Redesigning a nanobody against a bacterial PIN domain protein

The binder, a nanobody, covers a mostly helical surface of a bacterial PIN domain-containing protein, where hydrophobic and charged side chains lie side by side. Every structure and effect described here is a prediction, with no binding measurements behind it.

Target sequence: MGKKYLIDSNCIIDFCNGKLPAPARELFFAIEQPVISVITQIEVLGFEIAERKEEKLLNDFISIATILPLNLPVALKTIEIKKRARIKLPDAVIAATALHVNSILLTRNVSDFKHIAGLKLQNPWDL

Starting binder: QVQLQESGGGLVQAGGSLRLSCAASGRTDSINVMGWFRQAPGKEREFVAAILLSLGFTYDADSVKGRFAISRDNAKNTVYLQMNSLKPEDTAVYYCAANRLLSLRNPNNPYNYWGQGTQVTVSS

Here is the predicted structure of the unmutated complex.
């Protein structure tokens, strides 16, 4: 039984742009089923993409990912997080989603999330 | 539907080289990764190497690192496995595989497309 990851927007974009270091790319290759928040879907696909090859890979990544909704359980966890931490709403939803499904949040911005109790974090640049 | 056609297998002496080819046809726009597995008699099918078609990133099994190299020709929907410094332990049926996902490491993934296999025999 392998570790479960929730992948944030910047990690997906950096993977698709070829900017991740080799250990991080290996982790992505080991992830058989990517899992993301609907917030991440919006952030990745809501960005205008200039290069066709990058656009195809981003779209394909999103199309095969399991997209977790902002449903009532996630919203309630988001409220709890917002009461206890100074955090932007999109990040609070992403953190609540990772907690809800007991996944490691794969993010470069560990400092934005480290105050959230119970949240497991992995910076792919520290692998 | 994706169809995969392997070629290039055969008999080679230890220390020799072979180049395998795999041409994809059909709904090739539905695949993101292509690569190779191998299966020796009495053993489980094992991962050899794969390439992410859009970006050209490659990854390979430790047992073949430095000896095998995977490459692509996207215009021909074809990937190649250059096998150098071959050893008798490399003797196996080599299967081309493809998937819509980012990973091709699990031979039991139900979404893997498979070729028919090509025999590689390395004699001492």
């Amino acid at each position: 039984m392998g570790k479960k990851y929730l992948i944030d927007s910047n990690c997906i974009i950096d993977f698709c742009n070829g900017k991740l270091p080799a250990p991080a790319r290996e982790l992505f290759f080991a992830i058989e089923q990517p899992v993301i928040s609907v917030i991440t879907q919006i952030e990745v696909l809501g960005f205008e993409i200039a290069e066709r090859k990058e656009e195809k890979l981003l779209n394909d990544f999103i199309s095969i990912a399991t997209i977790l909704p902002l449903n009532l359980p996630v919203a309630l966890k988001t409220i709890e997080i917002k009461k206890r931490a100074r955090i932007k709403l999109p990040d609070a939803v992403i953190a609540a989603t990772a907690l809800h499904v007991n996944s490691i949040l794969l993010t470069r911005n560990v400092s934005d999330f480290k105050h959230i109790a119970g949240l497991k974090l992995q910076n792919p640049w520290d692998l | 539907q994706v169809q995969l056609q392997e070629s290039g297998g055969g008999l080679v002496q230890a220390g020799g080289s072979l180049r395998l080819s795999c041409a994809a046809s059909g709904r090739t726009d539905s695949i993101n990764v292509m690569g190779w597995f191998r299966q020796a008699p009495g053993k489980e099918r094992e991962f050899v190497a794969a390439i992410l078609l859009s970006l050209g990133f490659t990854y390979d099994a430790d047992s073949v690192k430095g000896r095998f190299a995977i490459s692509r020709d996207n215009a021909k929907n074809t990937v190649y496995l250059q096998m150098n410094s071959l050893k008798p332990e490399d003797t196996a049926v080599y299967y081309c595989a493809a998937n819509r996902l980012l990973s091709l490491r699990n031979p039991n993934n139900p979404y893997n497309y498979w070729g028919q296999g090509t025999q590689v025999t390395v004699s001492s």

Residues are numbered sequentially along each chain, not by an antibody scheme. Substitutions are always in the binder, and target residues are marked as such.

1. Once D29→V + F57→K is in the sequence, predicted affinity is much lower, and the starting design stays. D29 in CDR1 only grazes target K56, while F57 in CDR2 lies against target G18 and R25. The variant cannot be placed reliably, so its contacts are unknown. Trading a ring for a positive charge beside an arginine is a plausible cause.

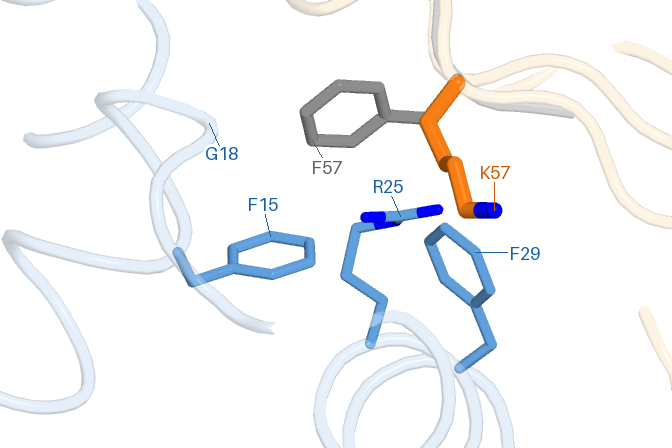
F57→K overlaid on the earlier design's pose near target F15, G18, R25 and F29, with the old side chain gray, the new one orange and target residues blue. Dashes in these pictures mark polar contacts in a single prediction; the text follows the consensus of the predictions, so the two can differ.

2. N32→L + L55→D is classed as affinity-reducing by the prediction and is dropped. N32 in CDR1 hydrogen-bonds to target K56 and touches target D60, and L55 in CDR2 rests on target C16 and L57. No dependable arrangement emerges, but leucine cannot make that side-chain bond, and aspartate probably suits a greasy spot poorly.

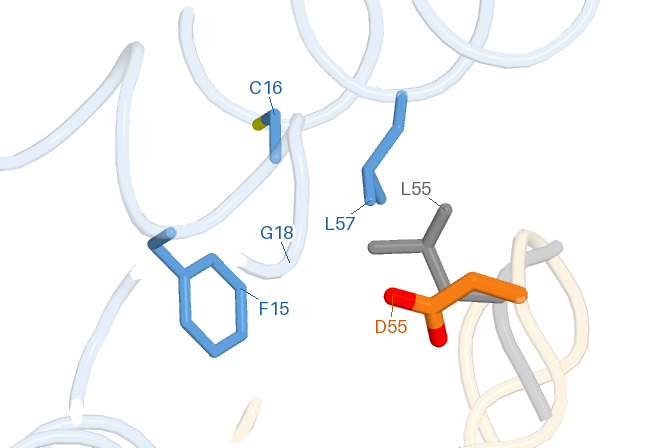
L55→D overlaid on the earlier design's pose near target F15, C16, G18 and L57.

3. Should the binder carry F57→V + S103→D, its predicted affinity falls sharply, so neither is kept. S103 in CDR3 hydrogen-bonds to the backbone of target F29. The variant's placement is uncertain. Aspartate may disturb that bond and repel nearby target E32, while valine offers far less surface than the F57 ring.

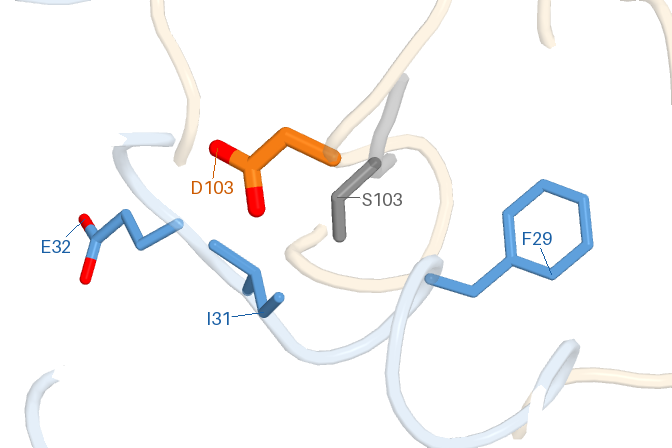
S103→D near target F29, I31 and E32.

4. With L52→H + N109→S, modelled binding deteriorates badly, and the starting design remains. L52 in CDR2 meets target F15 and L57, and N109 in CDR3 hydrogen-bonds to target E32. The new contacts cannot be resolved, though histidine may be too polar for this patch and serine too short to reach the glutamate.

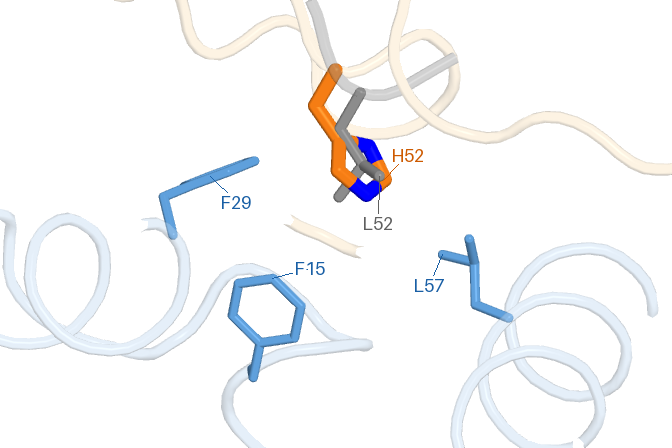
L52→H near target F15, F29 and L57.

5. The I31→M + L55→I + F57→L + R105→G variant is predicted to bind far less tightly and is set aside. I31 in CDR1 just brushes target K56, and R105 in CDR3 brushes target F29. Again there is no trustworthy complex. Positions 55 and 57 stay hydrophobic, so shape may matter there too, although glycine could also loosen CDR3.

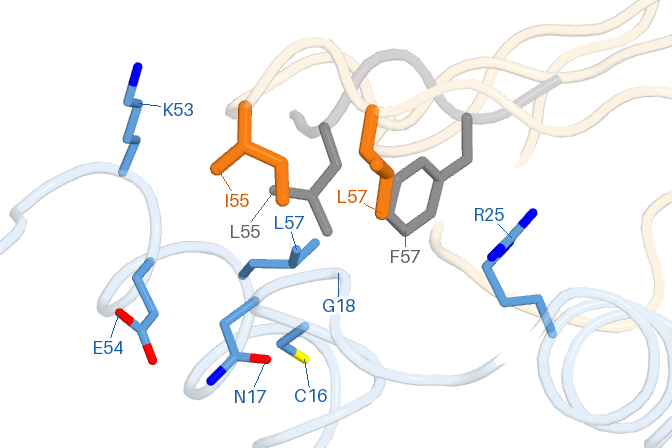
L55→I and F57→L near target C16, G18, R25 and L57.

6. Once S54→T + F57→V + Y59→N + L101→Q is in place, expected affinity is lower, and the starting design stands. S54 and Y59 in CDR2 touch target L57 and F29 respectively, and L101 in CDR3 touches target I64. The variant's position is unresolved. Losing two rings and a leucine probably thins the hydrophobic contact, but no single substitution can be blamed.

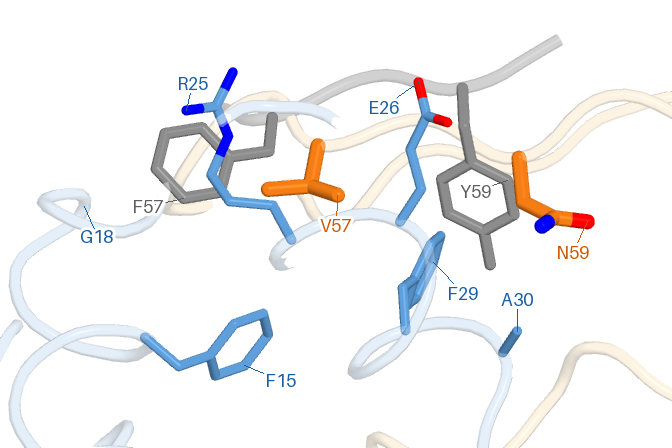
F57→V and Y59→N near target G18, R25, E26 and F29.

7. The prediction classes L52→F + L102→F as affinity-enhancing, making this the best design so far. F52 keeps the leucine's contacts with target F15 and L57. In CDR3, L102 touches target F15 and F61, and F102 extends this to target D60 and I64. Framework F47 and CDR2's A50 now meet target F29, and Y59 reaches target E26, while N32 loses its hold on target K56 and D60. The larger rings seem to fill the hydrophobic surface better, though they share the credit.

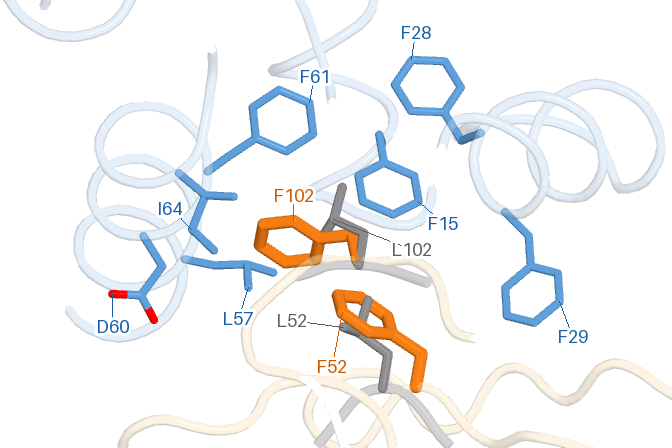
L52→F and L102→F near target F15, L57, D60, F61 and I64.

8. Should the binder carry N99→S + Y111→N, its computed affinity rises, and both are carried forward. Neither CDR3 position has a lasting contact with the target before or after, so contacts do not explain the gain. An effect on the loop's shape is possible.

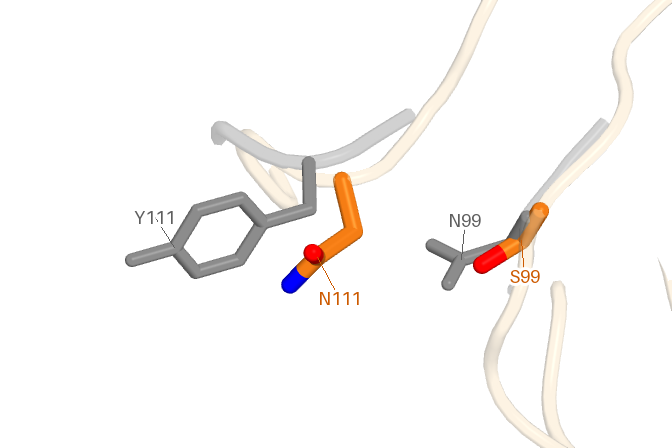
N99→S and Y111→N, with no target residue close enough to draw.

9. With D29→F + I31→L + R105→K + N108→R, modelled binding improves over the best design so far, and all four are kept. Where D29 grazes target K56, the binder's F29 makes a backbone hydrogen bond to it. K105 retains the arginine's contact with target F29 and adds target A30. Positions 31 and 108 stay clear of the target, and L55 loses target C16. The added contacts may help, but neither is tested alone.

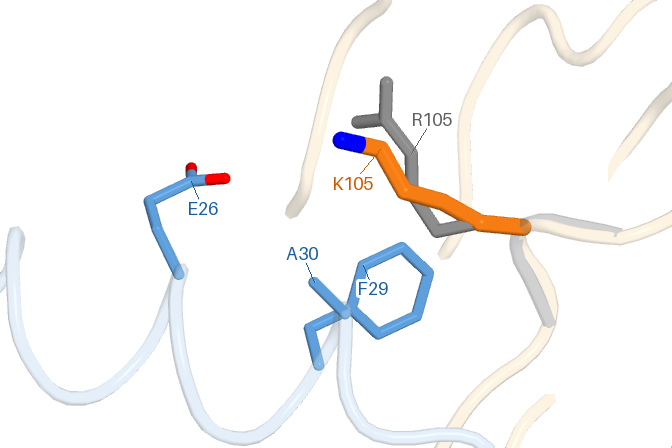
R105→K near target E26, F29 and A30.

10. The S54→F + L55→R variant is expected to bind much less tightly than the best design so far and is discarded. F54 touches target K53 as well as L57. R55 leaves target L57 for target N17 and G18 and hydrogen-bonds to the backbone of target C16 and N17. These extra contacts may not repay the loss of leucine from a hydrophobic site, or the bulk at 54 may be costly.

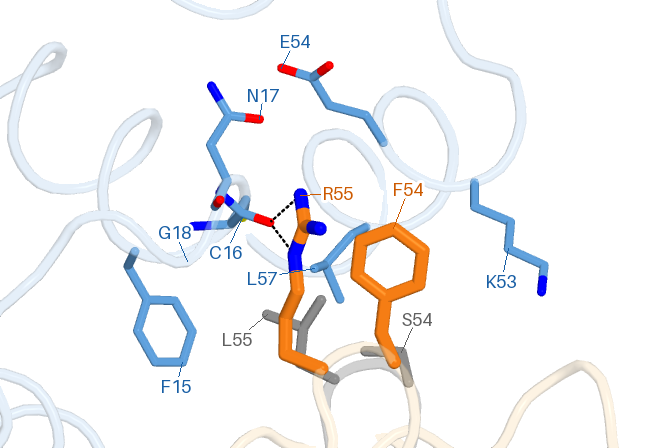
S54→F and L55→R near target C16, N17, G18, K53 and L57.

11. Once A50→D + L101→K is in the sequence, predicted affinity is far lower, so both are dropped. D50 loses the alanine's contact with target F29, and K101 abandons target I64, only skimming target E32 and Q33. F47 and Y59 also leave target F29, though F52 and F57 move onto it. Charges at two hydrophobic contacts appear to unsettle the interface.

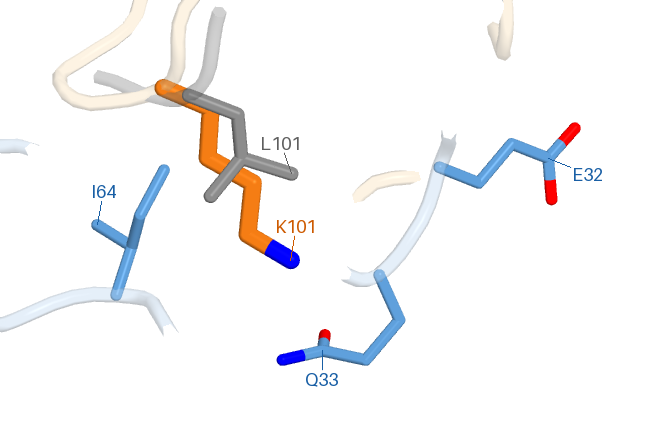
L101→K near target E32, Q33 and I64.

12. L104→H + N109→Y is classed as strongly affinity-reducing by the prediction and is not kept. L104 in CDR3 lies against target F29, whereas N109 by now only grazes target E32. The variant has no reliable placement. Histidine may fit worse than leucine, or tyrosine may crowd the loop.

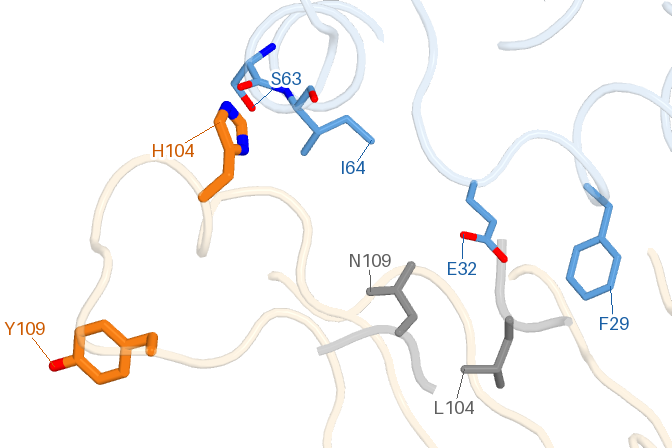
L104→H and N109→Y overlaid on the earlier design's pose near target F29, E32, S63 and I64.

13. Should the binder carry Y59→F + F102→Y, its predicted affinity rises, giving a new best design so far. F59 keeps the tyrosine's contacts with target R25, E26 and F29, suggesting that the hydroxyl is dispensable. Y102 keeps target F15, F61 and I64 but loses target D60. F52 gains target F29 and L55 gains target F15, while S54 leaves target L57 and CDR1 loses hydrogen bonds to target K56 and D60. A better fit around the target's rings may outweigh those losses.

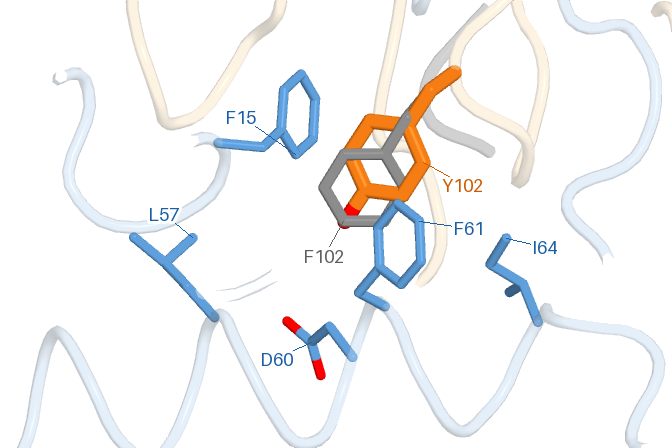
F102→Y near target F15, L57, D60, F61 and I64.

14. With R100→K + L104→F, modelled binding deteriorates greatly, and the best design so far stays. In CDR3, K100 loses the arginine's faint contact with target I64, while F104 still meets target F29. The CDR1 hydrogen bonds return, but S103 loses its bond to the backbone of target F29, K105 leaves target A30, and L55 leaves target F15. A ring at 104 may displace the loop, although the lysine could contribute.

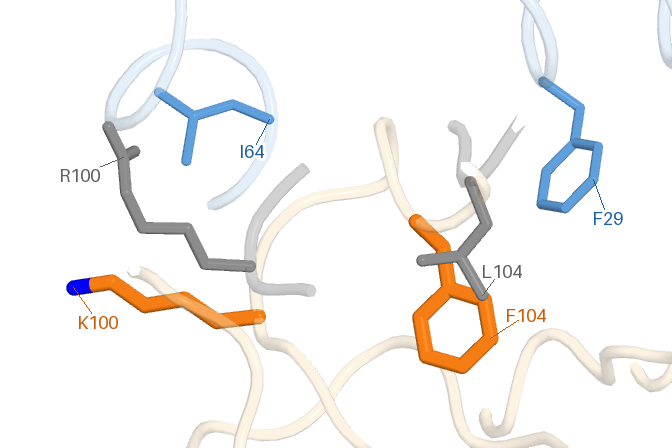
R100→K and L104→F near target F29 and I64.

15. The S54→E + L55→S variant is predicted to bind less tightly than the best design so far and is dropped. S54 hardly reaches target L57, whereas E54 rests against it and forms a salt bridge with target K53. S55 loses the leucine's contact with target F15 and gains none. The salt bridge apparently cannot make up for that loss.

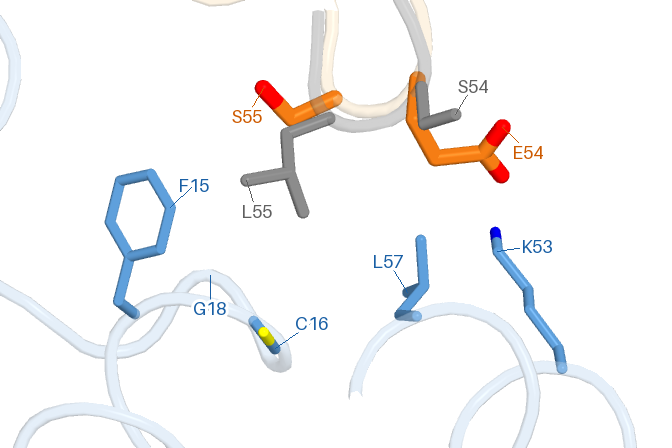
S54→E and L55→S near target F15, K53 and L57.

The best design overall is variant 13, which includes the substitutions from variants 7, 8 and 9. It is predicted to bind far better than the starting design, with a confidently modelled interface.

Final binder: QVQLQESGGGLVQAGGSLRLSCAASGRTFSLNVMGWFRQAPGKEREFVAAIFLSLGFTFDADSVKGRFAISRDNAKNTVYLQMNSLKPEDTAVYYCAASRLYSLKNPRNPNNYWGQGTQVTVSS

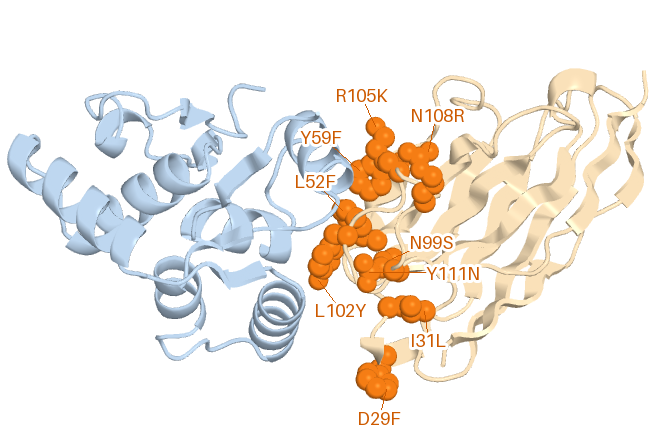
The whole final complex, with the target pale blue, the binder pale orange and side chains that differ from the start as orange spheres.

The predictions favor a binder that covers the target's hydrophobic residues closely. They favor aromatic rings at 52 and 102 against target F15, with 102 also spanning target F61 and I64, and rings at 57 and 59 along target R25. Target F29 is surrounded by F47, A50, F52, F59, L104 and K105. Leucine is preferred at 55, 101 and 104, while S103 and N106 supply hydrogen bonds to the backbone of target F29 and to target E32.

Since substitutions always come in groups, advice on any one position is an inference. The predictions disfavor charged or polar side chains at 50, 52, 55 and 101, losing the ring at 57, and adding one at 104. They also argue against giving up a hydrophobic contact to gain a hydrogen bond or salt bridge.